Fitting a helical minibinder to an acidic carrier domain

A hydrophobic patch bordered by carboxylates poses a chemical problem: a binder must cover the nonpolar surface without stranding the charges away from water or a partner. The target here, a carrier domain-containing protein from Flavobacteriaceae, presented such a site to an 84-residue minibinder.

Target sequence: MFSFFENKKEKESSSSNEKSSLDIVKELVLRINEDIDTDKIKPEELLENLGLDSIKFMDILLSLEDILGMELEYFIEEIELSEIVRVEDLVNTIDKLKS

Starting binder: DNLAEFERFYDAFQRLRRRLSRRYGEAFDEVSDENERKLARLLEAVEELGDEIPDEVFRSFAEEFFEVFAEFVELAKRYRRAQQ

All structures and outcomes described here were predicted by computation, and none was measured. The binder initially laid helices 1 and 3 across target I55, M58, L62, I76 and L81, with basic side chains reaching the acidic rim. Each design was built on the current lead, the best design up to that point, and compared with it.

The first design was E5D+A76L. Binder E5, in helix 1, had no steady partner, and A76, in helix 3, grazed target E77. Predicted binding improved, and this became the current lead. D5 formed a salt bridge with target K56, while L76 packed against target E73 and I76. Either the charge pair or the added nonpolar surface could have been responsible.

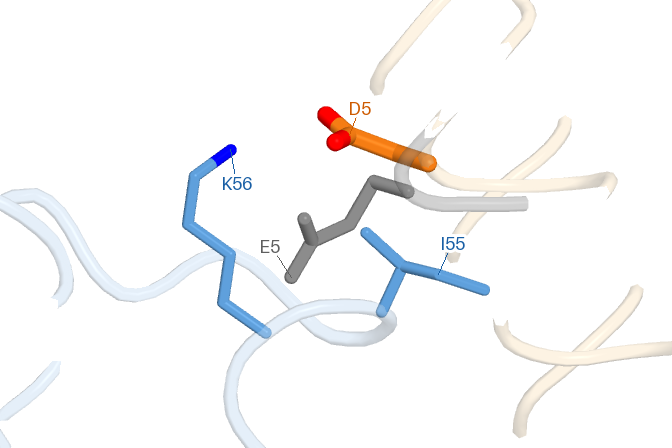
E5D near target I55 and K56, with the old binder laid onto the new pose, the old side chain gray, the new one orange and target residues blue. Here and below, any dashes link polar atoms that lie close in one sampled model; only those that persist from model to model count as bonds in the text.

In L20F+F69L+K77H, the outgoing L20 had touched target E73, and F69 target M58. Binder K77 had lain against target I76 and E77, hydrogen-bonded to the I79 backbone and paired with E80. Relative to the current lead, the model disfavored this complex. The pose shifted, F20 reached more of the target, and H77 made hydrogen bonds but no salt bridge. A mostly neutral histidine may suit this acidic edge less well than lysine.

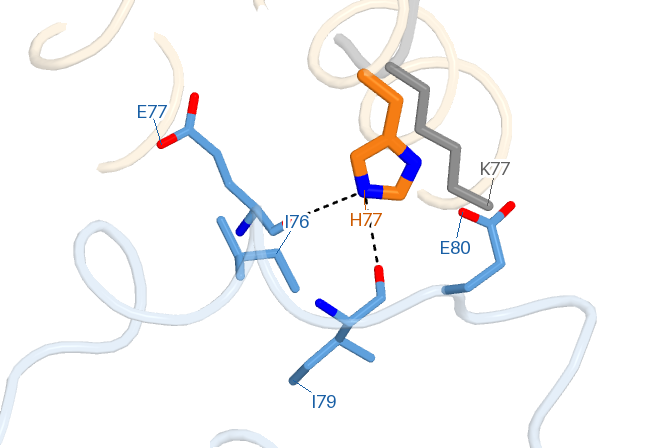
K77H near target I76, E77, I79 and E80, with the old binder laid onto the new pose.

F58M+K77N replaced the same lysine along with F58, which rested on target D53 and I55 at the other end of helix 3. Binding dropped sharply, per the model. The pose moved again, and both new side chains only brushed the target. Weakening both ends of the helix probably loosened its seating.

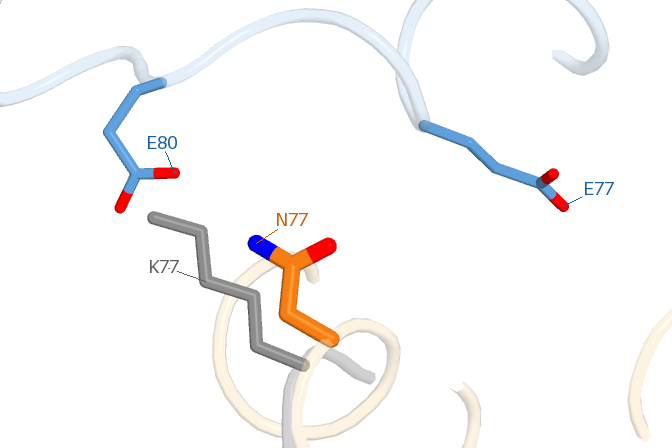
K77N near target E77 and E80, with the old binder laid onto the new pose.

D5S+R80H removed the partner of target K56 and an arginine that contacted target Y74 and hydrogen-bonded to the E73 backbone. Predicted affinity was roughly preserved, and the current lead stayed. S5 grazed target I55, and H80 still met target Y74. Unless the substitutions offset each other, neither lost polar bond was essential.

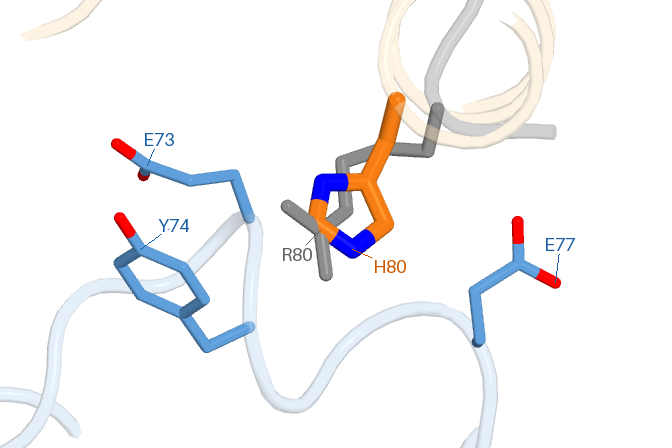
R80H beside target E73, Y74 and E77.

L16E+R59G+A62M altered a leucine packed against target L72, an arginine skimming target E48 and D53, and an alanine close to target S54, I55 and M58. This binder was predicted to bind far more loosely. No reliable pose emerged, so contacts could not explain the result. A carboxylate facing an acidic surface, a helix-weakening glycine and crowding at position 62 were all plausible causes.

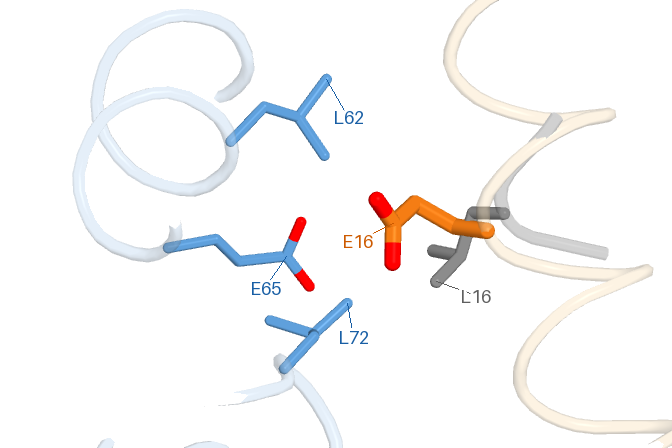
L16E with target L62, E65 and L72.

Before E63K+A70W+R80N, binder E63 hydrogen-bonded to target S54, A70 just reached target L81, and R80 held target E73 and Y74. The variant was expected to associate less readily than the current lead. W70 packed against target I76, I79 and L81, and N80 bonded to target E77, but K63 had no steady partner and the salt bridges to target K56 vanished. The extra packing apparently did not cover the costs.

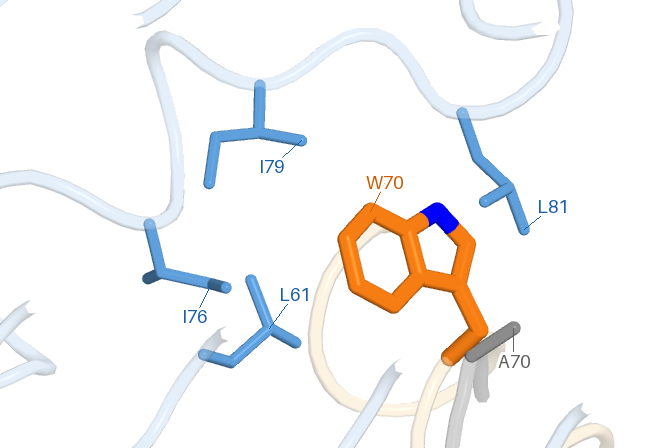
A70W among target L61, I76, I79 and L81.

A12R lengthened a helix 1 residue that scarcely reached target L62. For this variant, modelled binding improved, and it became the current lead. R12 packed against L62 and engaged target D59 through a salt bridge and a backbone hydrogen bond. Arginine likely suited this boundary because its aliphatic stem could cover leucine while its charged tip met aspartate.

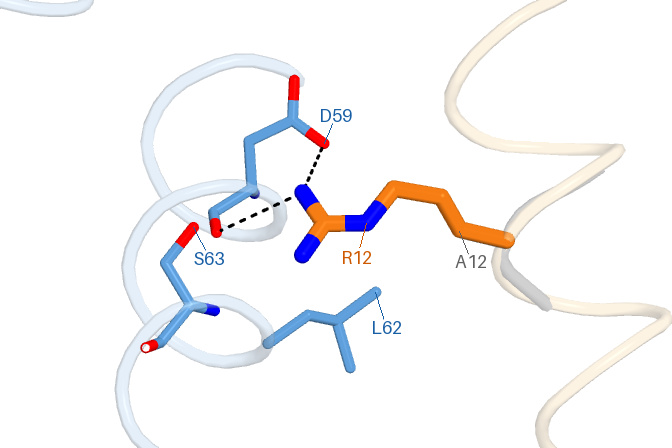
A12R beside target D59, L62 and S63.

F58Y+E63D+R80A changed helix 3, where F58 lay on target D53, E63 now only grazed target S54, and R80 contacted target E73, Y74 and E77. The combination seemed, in the model, to favor complex formation, and all three were carried forward. Y58 added contact with target I55 and a hydrogen bond to K56, D63 bonded to target S54, and A80 kept only faint contacts. Better polar geometry at one end may have outweighed the loss of a dispensable arginine.

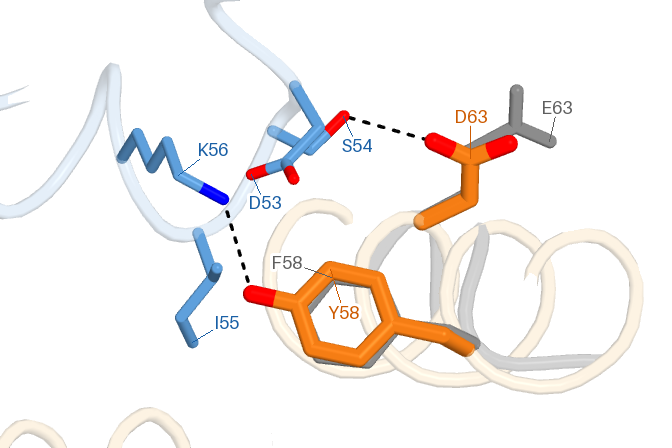
F58Y and E63D with target D53, S54, I55 and K56.

F66L shrank a central residue that covered target S54, F57, M58 and L81. Computed binding held about steady, and the substitution was not adopted. L66 kept all those partners except L81, suggesting that an aromatic ring was unnecessary here.

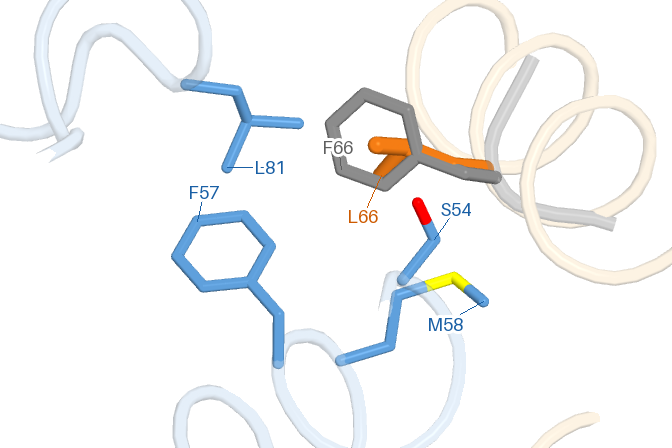
F66L against target S54, F57, M58 and L81.

D11R+R59N involved two binder residues without lasting target contacts. Predicted affinity was essentially preserved, leaving the current lead in place. R11 found no partner and N59 merely brushed target D53, so both probably lay too far out to matter.

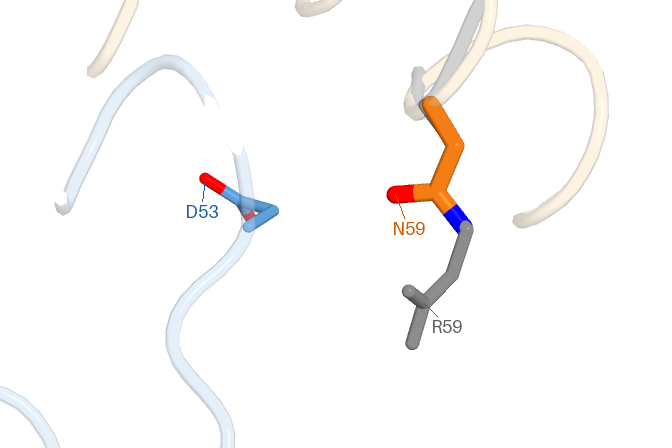
R59N near target D53.

R19N+L20N+F69L replaced an arginine bridging target E65 and E73, a leucine against target E73, and a phenylalanine over target M58 and L62. The binder was predicted to hold the target far more loosely and could not be placed with confidence. Short, neutral asparagines presumably could not supply the lost charge pairs and packing, though the smaller residue at 69 may have contributed.

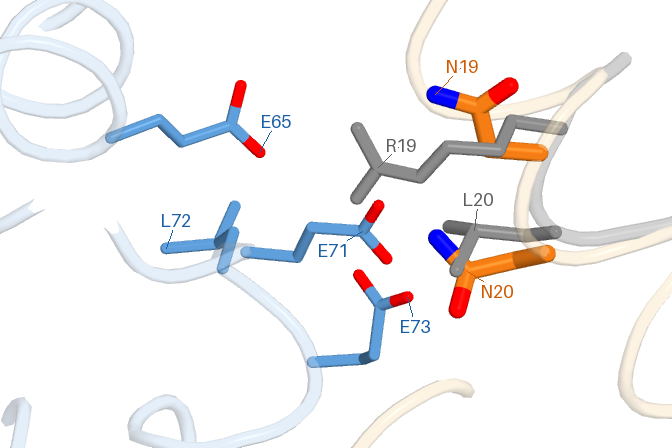
R19N and L20N with target E65, E71, L72 and E73.

In Y24F+A80E, both original residues lightly touched target E73, and A80 also grazed target E77. The variant was computed to associate less readily. F24 had no steady contact, while the binder's new E80 lay against target E73. Repulsion between carboxylates was a likely cause, although the lost tyrosine hydroxyl was not tested separately.

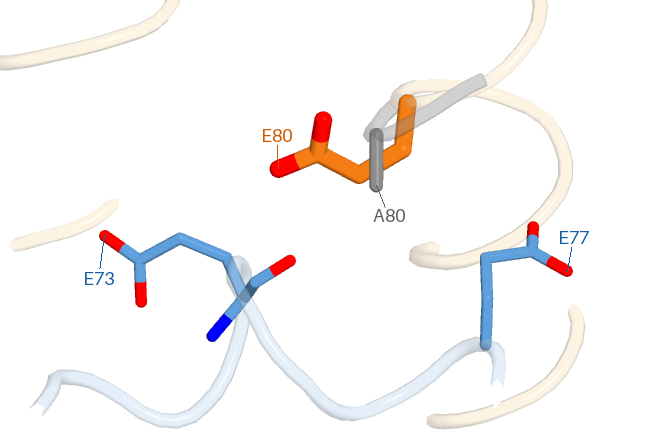
A80E beside target E73 and E77.

D1E+R12W changed the terminal aspartate paired with target K56 and the arginine engaging target D59, L62 and S63. Predicted binding deteriorated greatly. E1 made no stable contact, and W12 kept only the packing against target L62. Together with A12R, this suggested that position 12 needed polar bonds and that bulk was not enough.

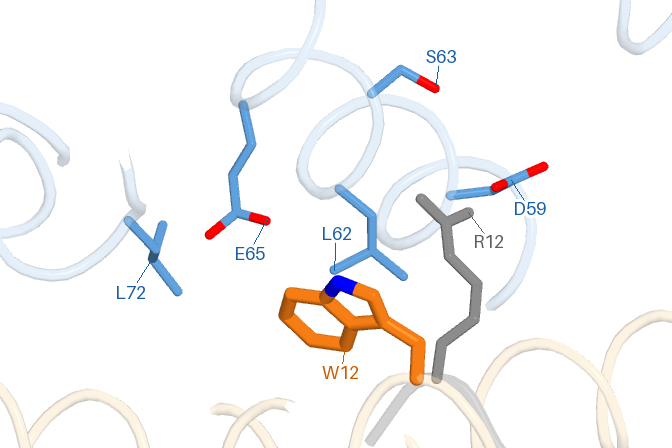
R12W with target D59, L62, S63, E65 and L72.

F65A+F66L removed neighboring rings, one on target I55 and the other over target S54, F57, M58 and L81. Relative to the current lead, the pair favored the modelled complex, and both were kept. A65 grazed target I55 and M58, L66 gave up target L81, and binder F69 picked it up. Since F66L alone had been neutral, the gain appeared to depend on F65A, perhaps through easier seating of helix 3. The contacts did not settle this, as binder Y58 also lost its bond to target K56.

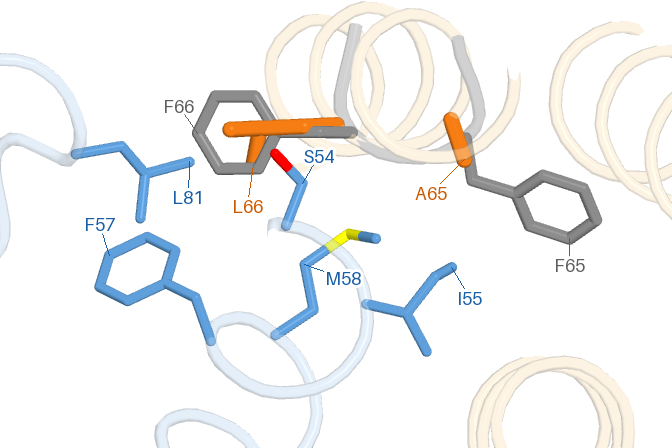
F66L and F65A with target S54, I55, F57, M58 and L81.

E30A+S32T fell in helix 2, where neither residue steadily touched the target. Binding stayed about level, per the model, and the current lead was retained. The new side chains were also out of reach, which probably explained the result.

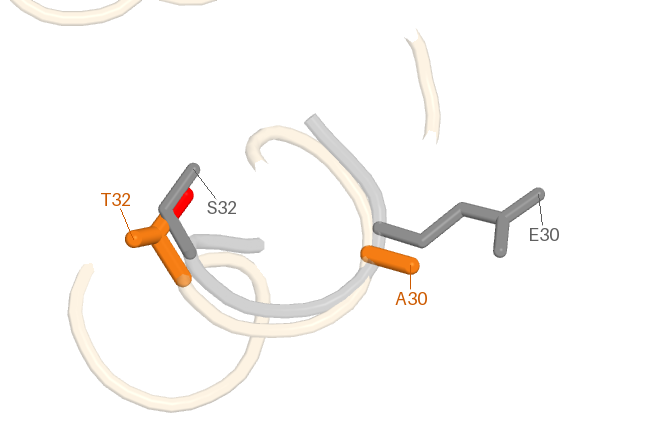
E30A and S32T, with no target residue close enough to be drawn.

R8Q+A62V+A70I replaced an arginine paired with target D59 and alanines beside target I55 and L81, respectively. With these substitutions, predicted affinity fell. V62 packed against target S54 and I55, and I70 against target L81, but Q8 lost the salt bridge. The missing charge, crowding by the branched side chains, or both may have been responsible.

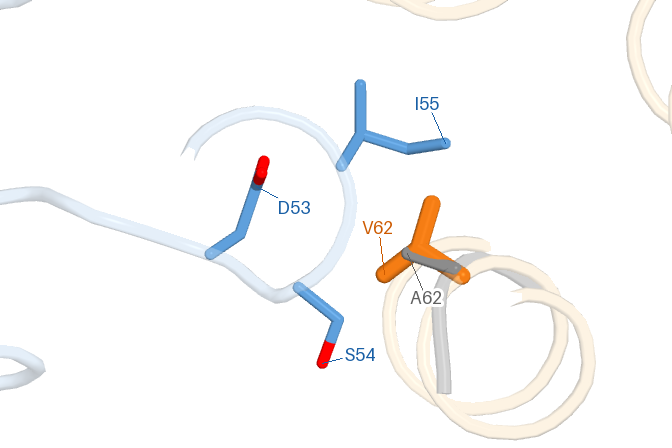
A62V near target D53, S54 and I55.

The best design overall carried E5D+A12R+F58Y+E63D+F65A+F66L+A76L+R80A. It had a confidently modelled interface and was predicted to bind far better than the start.

Final binder: DNLADFERFYDRFQRLRRRLSRRYGEAFDEVSDENERKLARLLEAVEELGDEIPDEVYRSFADEALEVFAEFVELLKRYARAQQ

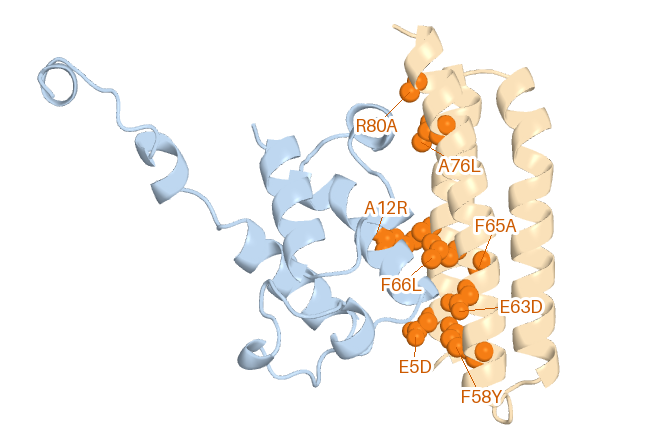
The whole final complex, with the target pale blue, the binder pale orange and side chains that differ from the start as orange spheres.

Against this target, the predictions favored a nonpolar center flanked by long, positive side chains. Binder F6, F9, L66 and F69 together covered target I55, F57, M58 and L62, while binder L16, V73 and L76 extended the cover to target L72, I76 and L81. At the rim, binder R8 and R12 paired with target D59, R19 with target E65 and E73, R23 with target E73, K77 with target E80, and R81 with target E77. Of these, only R12 was shown to help by a single substitution. Binder D63 supplied a hydrogen bond to target S54.

The predictions also favored alanine at binder positions 62, 65 and 70, and accepted leucine or phenylalanine at 66. With the caution that most substitutions came in groups, they argued against placing acids at binder positions 16 and 80, removing the positive charge at 8, 12, 19 or 77, shrinking F69, and adding bulk merely to gain contacts.